Designing a minibinder against Leptospira SixA

This site on the phosphohistidine phosphatase SixA from Leptospira mixes exposed nonpolar side chains with charged groups and open stretches of backbone. A binder has to cover the greasy patches while supplying hydrogen bonds to the polar groups it takes out of water. All structures and outcomes here are computed predictions, and none has been tested experimentally.

Target sequence: MKIILVRHGEAENSTSTISDTQRELTDKGKSDIHKIGKFIKNSSLSVKQVYYSPYTRTKHTAEILSEELKYEGDMVASDDLAAGRGCSDIISCLVNFSNSDTVLLVGHNPDITYFAAKLLGNSSVAENLVFQPGSTIAINVAREKFDHGQIIWAISPDNLGI

Starting minibinder, 79 residues: SSLALLFDIAGGRNPELSRLFDEKKQAAKDDNRALYEKKVAEAEKVIRESDAGIEPVPFELPNEKGEELPSLAFRLKEQ

Structure prediction before any mutation:
Amino acid sequence: MKIILVRHGEAENSTSTISDTQRELTDKGKSDIHKIGKFIKNSSLSVKQVYYSPYTRTKHTAEILSEELKYEGDMVASDDLAAGRGCSDIISCLVNFSNSDTVLLVGHNPDITYFAAKLLGNSSVAENLVFQPGSTIAINVAREKFDHGQIIWAISPDNLGI
Amino acid sequence: SSLALLFDIAGGRNPELSRLFDEKKQAAKDDNRALYEKKVAEAEKVIRESDAGIEPVPFELPNEKGEELPSLAFRLKEQ
């Protein structure tokens, strides 16, 4: 199956009145995610399911991506993708898809980097792979293992330009 | 290795490509299409000459005027 891992777009800093979970995307963050969505739409990957961390910035990232992809399903909030959870418990949901399906996950650093390293079967990748806000990686894995996957592509908003 | 270079690109850790991407973005803001396309071509050349088993993924994105400009993404070459 194919797994698209997205780090949420650039977000505003927390303040005395804005908690971490309520941090909103900046205008740059929104623009960057629109570009990422256009790339994914153009990539021939048909997204079967969108999961997102239940934070404002990850939810809004998922909403922008769903708009650009013309995604007709429901977005599903998952606590497994919440900051500090490490993402890997989401596999219990992913086993329900076929090897031909594509699933998109919106999460946080460093958790999304560690999950990418797990899916690739290479723990040293986590030391070298740095996700910028909006950075996105597509990985092809066998559903039976969720390990020894192959990178399809990797992008960041700055790579896409404009 | 191919994976190391691809991750450096995605993470913004390649200084030369990061500089070219910044210059490309500034050229787009300045409405300087010739410079924009030059920076895209320079970045593609850096990747092709790296011998890292990575290739550009061609596609275009509209600018604010609706003009389609070349964009840069990268993938592993098929084996």

Target residues are always labelled as such; all others are the binder's. At the start, L3, L6 and F7 of helix 1 gather around target I151, and K25 of helix 2 forms a salt bridge with target D158. F59 and L61 of strand 1 lie against target L160, whose backbone hydrogen bonds to S71 of strand 2. Each step mutates the current lead, the best design so far.

Step 1 is L6→W/P62→W/L69→M, predicted to be a weaker binder than the starting design. L6 sits against target I151 and A154, while L69 rests on target I162 and P62 grazes it. Two tryptophans may be too much bulk, but the variant has no reliable placement to show this.

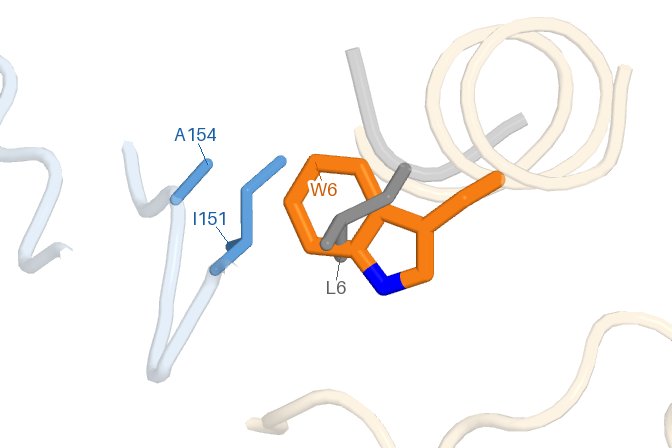
L6→W beside target I151 and A154, with the old side chain gray, the new one orange and target residues blue. Each close-up shows one of several predicted models, with close polar atoms joined by dashes; the description keeps to bonds found in a majority of the models.

In step 2, K24→L/Y36→F/L69→V, predicted recognition of the target is poorer. Y36 of helix 3 and L69 both cover target I162, and K24 skims the target loop from D158 to G161. Losing a charge, a hydroxyl or some nonpolar reach could each matter, and the new contacts are too uncertain to say which.

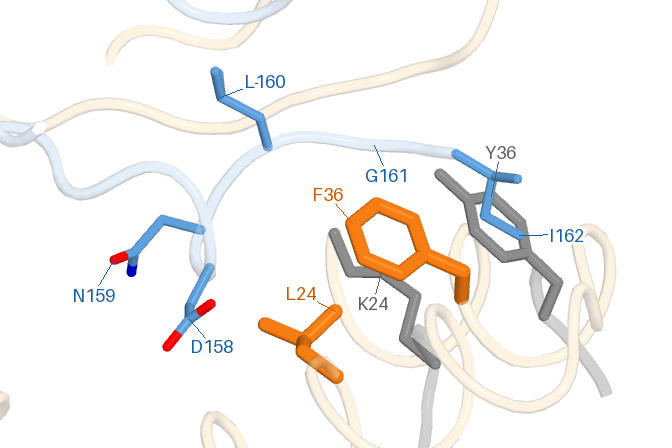
Y36→F and K24→L beside target D158 through I162.

Step 3 swaps in L3→I/F74→V/R75→A, leaving predicted binding about the same. L3 contacts target I151, R75 lies on target W153, and F74 only brushes target W153 and A154. These side chains may be replaceable here, though the variant's position is doubtful. The starting design remains the current lead.

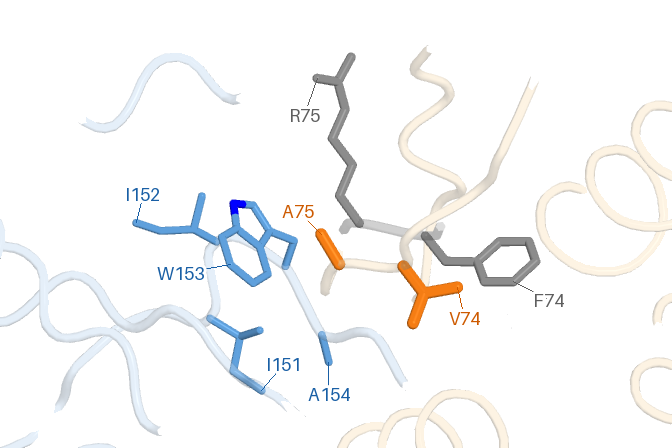
F74→V and R75→A beside target I151 through A154.

Under step 4, Y36→W/R75→K/L76→S, the modelled interaction is disfavoured. The mutations enlarge the ring on target I162, shorten the cation on target W153, and put a small polar group near target I151 and I152. Serine seems a poor partner for two isoleucines, but no dependable complex emerges to single it out.

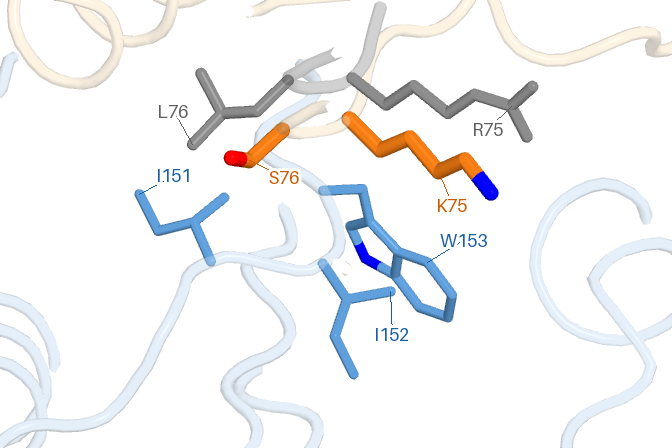
R75→K and L76→S beside target I151, I152 and W153.

Step 5, F74→D alone, gives a computed interface likely worse than the current lead's. F74 has only marginal contact with target W153 and A154, and the aspartate's contacts are unresolved. Since valine is tolerated within step 3, the cost plausibly comes from adding a charge or from aspartate's poor fit to strands, more than from losing the ring.

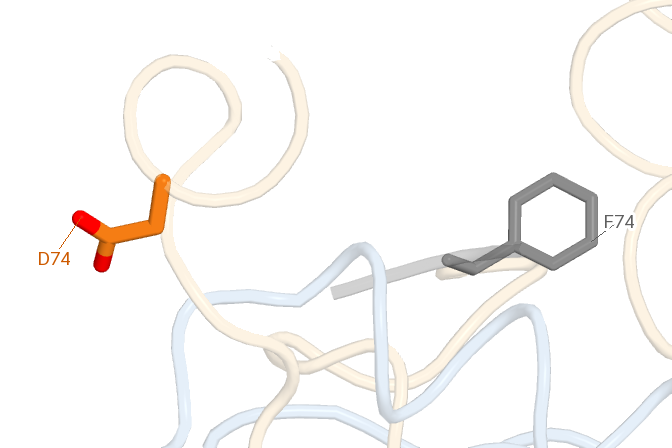
F74→D overlaid on the current lead's pose, with no target residue close enough to draw.

In step 6, G11→Q/V57→I/L76→I is predicted to make the binder stick more tightly. G11 hardly reaches the target, whereas Q11 hydrogen bonds to the backbone of target N128 and V130 and leans on target L129. Glutamine's amide can both donate and accept, which suits an exposed loop. I57 firms up a faint contact with target F39, and I76 settles onto target I151 and I152, forming a backbone-to-backbone hydrogen bond with the latter. Isoleucine's preference for strands may help at both positions.

Helix 1 also gains packing on target W153 and A154, while the K25 salt bridge and R75's contact with target W153 are lost. The credit cannot be divided, and all three mutations enter the current lead.

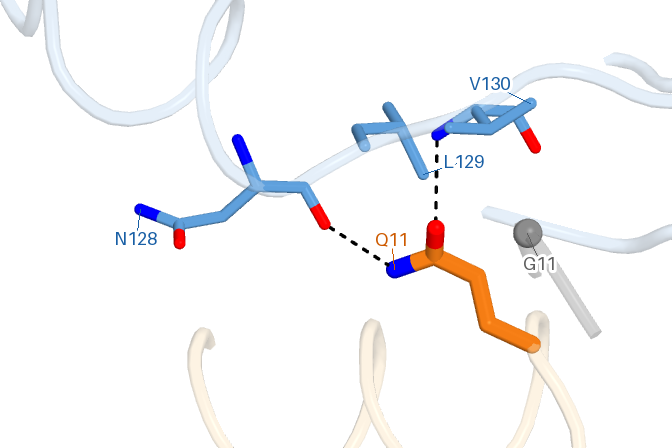
G11→Q beside target N128, L129 and V130.

Step 7, Q11→A/K24→M/L61→F, is a weaker binder in the prediction. A11 touches target V130 but loses glutamine's hydrogen bonds, and M24 stays peripheral. F61 keeps target K35 and K38 while trading target L160 for I162. The K25 salt bridge returns without rescuing the variant, so the lost loop bonds or altered packing may outweigh it.

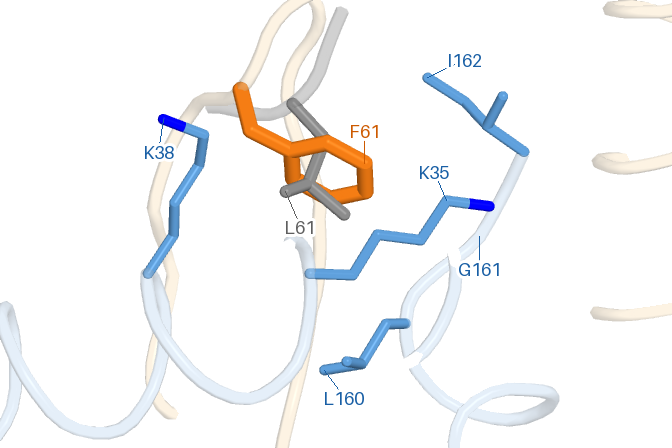
L61→F beside target K35, K38 and L160 through I162.

With step 8, R13→P, modelled recognition is poorer than in the current lead. R13, in the loop after helix 1, hydrogen bonds to the backbone of target N128. Proline has no donor and restricts the loop's shape; either could explain the result, though the variant cannot be placed with confidence.

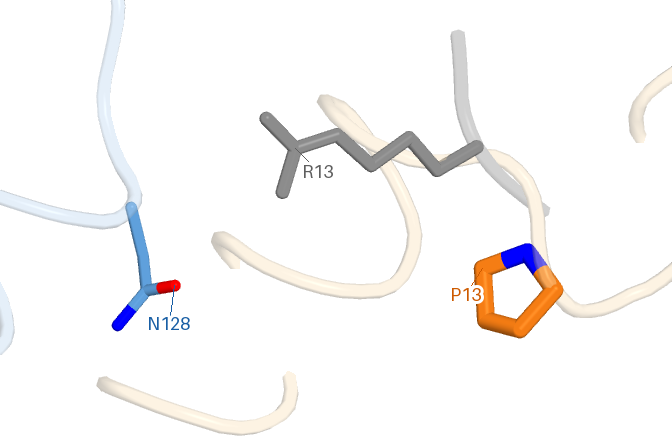
R13→P overlaid on the current lead's pose, beside target N128.

Step 9 brings in L3→F/L61→T/N63→V and is expected to leave a far weaker binder. L3 covers target I151, L61 spans target K35, K38 and L160, and N63 is at the fringe of target I162. Threonine may be too short and polar to cover the lysines' hydrocarbon stems, but with three changes and no trustworthy geometry this is conjecture.

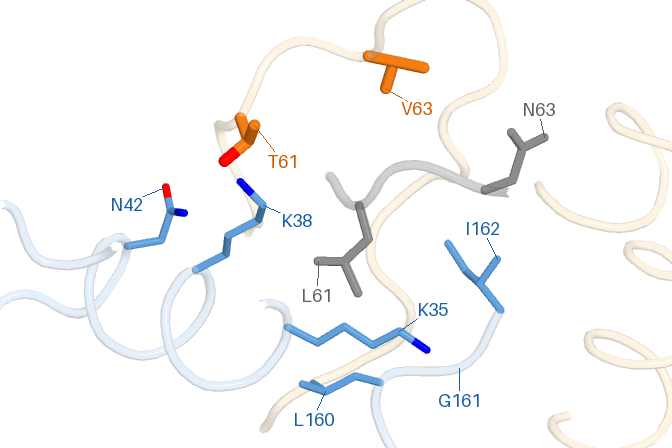
L61→T and N63→V overlaid on the current lead's pose, near target K35, K38, L160 and I162.

Under step 10, K25→A/S71→A/I76→P, the predicted interaction is strongly disfavoured. K25 makes little contact, but S71 and I76 hydrogen bond to the backbone of target L160 and I152, respectively. Alanine lacks the hydroxyl and proline lacks a backbone NH, so strand 2 may lose both anchors. The new arrangement is uncertain.

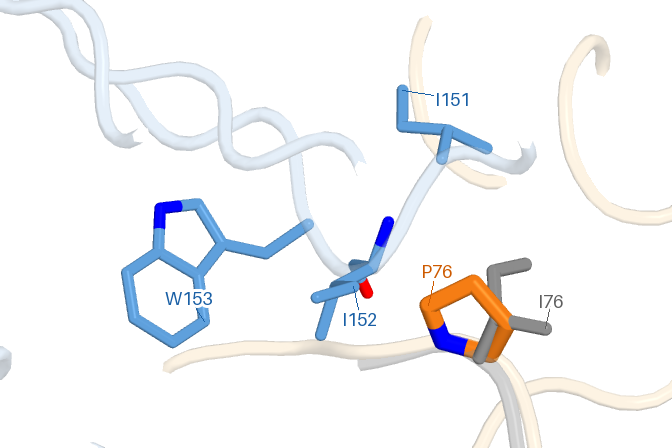
I76→P overlaid on the current lead's pose, beside target I151, I152 and W153.

For step 11, A73→G, the computed interface is likely far better. A73 presses on target F39, whereas G73 only grazes target F39, I155 and L160. Elsewhere, K24 gains a hydrogen bond to the backbone of target G161, and A10's backbone bond moves from target S156 to N159. Q11 shifts its packing from target L129 to V130, and F7 leaves target I137.

Removing one methyl may let the binder seat more comfortably, although the contacts do not fully explain so large a gain. The effect belongs to this mutation alone, and G73 joins the current lead.

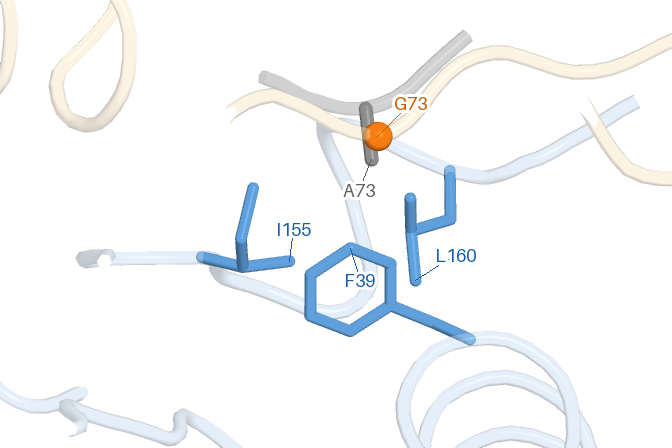
A73→G beside target F39, I155 and L160.

In step 12, S2→Q/K38→A/L72→I tightens predicted binding. Binder positions 2 and 38 have no steady target contact before or after, and I72 brushes target N159 and L160 as leucine does. A10's backbone bond returns from target N159 to S156, and Q11 regains target L129. The mutated residues' contacts do not explain the gain; alanine may steady helix 3, or isoleucine strand 2. All three are carried forward.

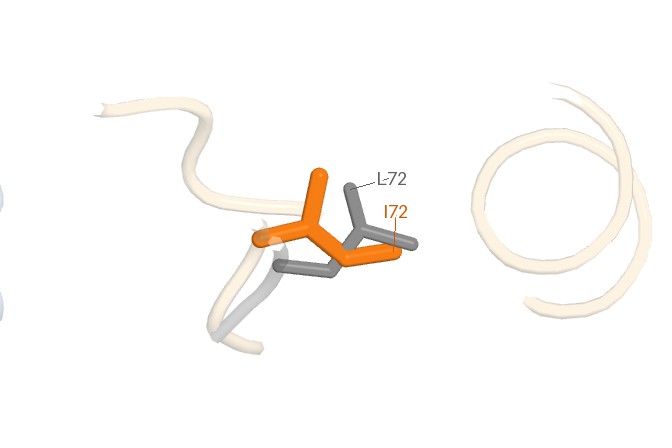
L72→I, with no target residue close enough to draw.

Step 13, F21→H/L61→E/S71→L, is modelled as a far weaker binder than the current lead. H21 replaces packing on target N159 with a hydrogen bond to the backbone of target D158. E61 still lies along target K35 and K38, but forms no salt bridge and loses target L160 and I162. L71 touches target G161 and gives up serine's bond to target L160. L17 and A43 now reach target I162 as L69 leaves it, and K25 and F74 also lose contacts with this loop. The new contacts apparently cannot replace the old grip on the target's tail.

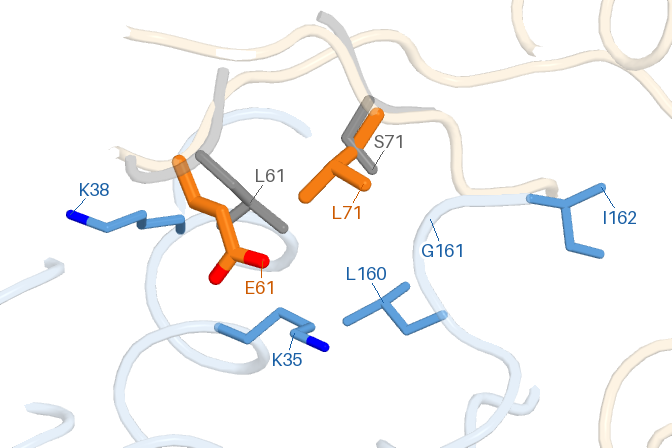
L61→E and S71→L beside target K35, K38 and L160 through I162.

In step 14, A10→G/F59→P/I76→A, predicted recognition is much poorer. A10 sits on target A154, F59 nestles among target K38, F39, N42 and L160, and I76 covers target I151 and I152. Each mutation removes nonpolar surface, and glycine and proline may also unsettle the helix and strand. No reliable pose is available to separate these effects.

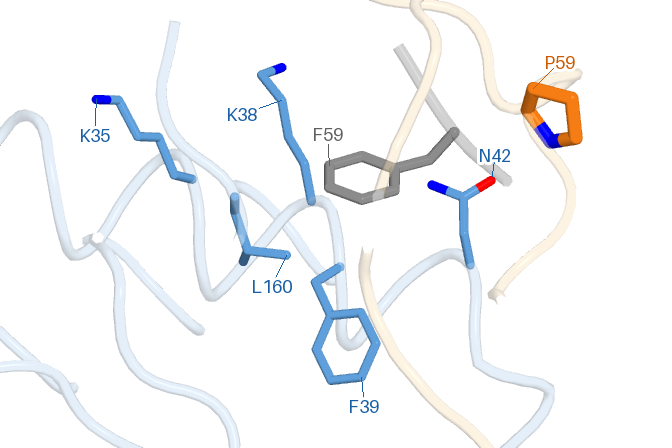
F59→P overlaid on the current lead's pose, near target K38, F39, N42 and L160.

Step 15 substitutes Q11→A/D30→E/I76→P and is expected to leave the binder far weaker. A11 makes a backbone bond to target Q132 but loses the bonds to target N128 and V130. P76 keeps target I151 while losing both packing and backbone pairing with target I152. Position 30 has no steady contact either way. The binder shifts, with F74 pairing to the backbone of target A154 and helix 1 losing some packing. Both A11 and P76 appear in earlier losing variants, which suggests that their lost bonds matter, though neither is tested alone.

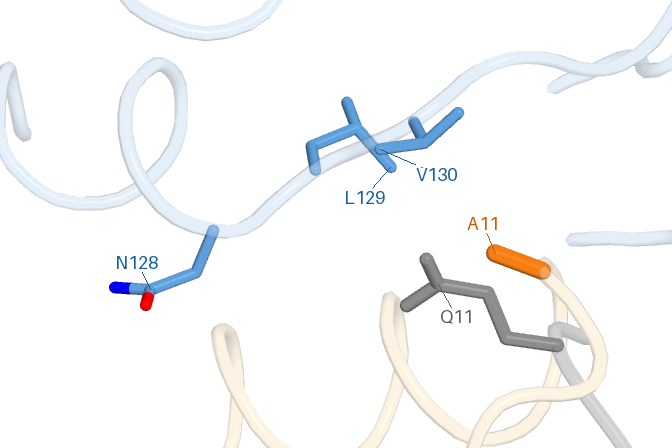
Q11→A beside target N128, L129 and V130.

Under step 16, F7→L/F21→M/F59→R, the computed interaction is heavily disfavoured. F7 bridges target V125, L129, I151 and A154, F21 rests on target N159, and F59 adjoins target F39 and K38. Removing three rings probably costs packing, and arginine may be repelled by target K38, but the variant's contacts cannot be read with confidence.

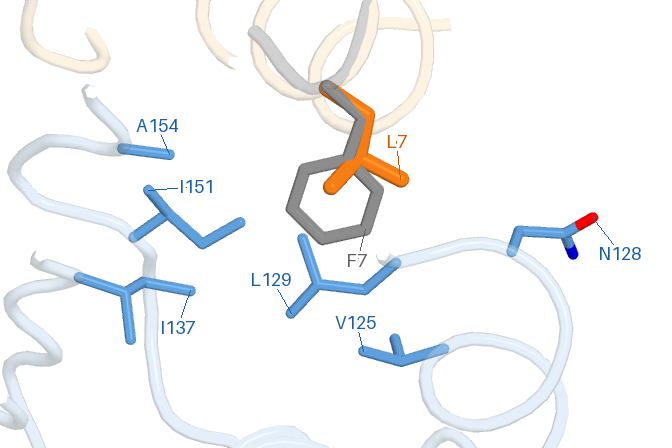
F7→L among target V125, L129, I137, I151 and A154.

The best design is that of step 12, carrying S2→Q/G11→Q/K38→A/V57→I/L72→I/A73→G/L76→I. It is predicted to bind far better than the start, with a confidently modelled interface.

Final sequence: SQLALLFDIAQGRNPELSRLFDEKKQAAKDDNRALYEAKVAEAEKVIRESDAGIEPIPFELPNEKGEELPSIGFRIKEQ

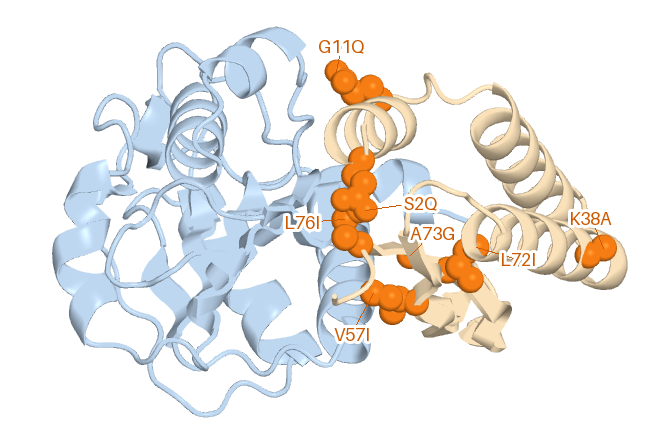
The final complex, with the target pale blue, the binder pale orange and side chains that differ from the start as orange spheres.

The predictions favour nonpolar cover on two patches. L3, L6, F7 and I76 surround the target strand from I151 to A154, while I57, F59, L61 and L69 cover the target helix around F39 and its tail at L160 and I162. Polar side chains serve mainly by bonding to target backbone: glutamine at 11, serine at 71 and lysines at 24 and 25. Position 76 favours a residue that can both pack and pair its backbone with target I152. Most of these preferences are inferred from grouped mutations; the clearest isolated gain is glycine over alanine at 73.

The predictions disfavour aspartate at 74 and proline at 13, each tested alone. With less certainty about individual causes, they also argue against proline at 59 or 76, alanine at 11, charged or polar replacements at 59 and 61, and removing the hydroxyl at 71.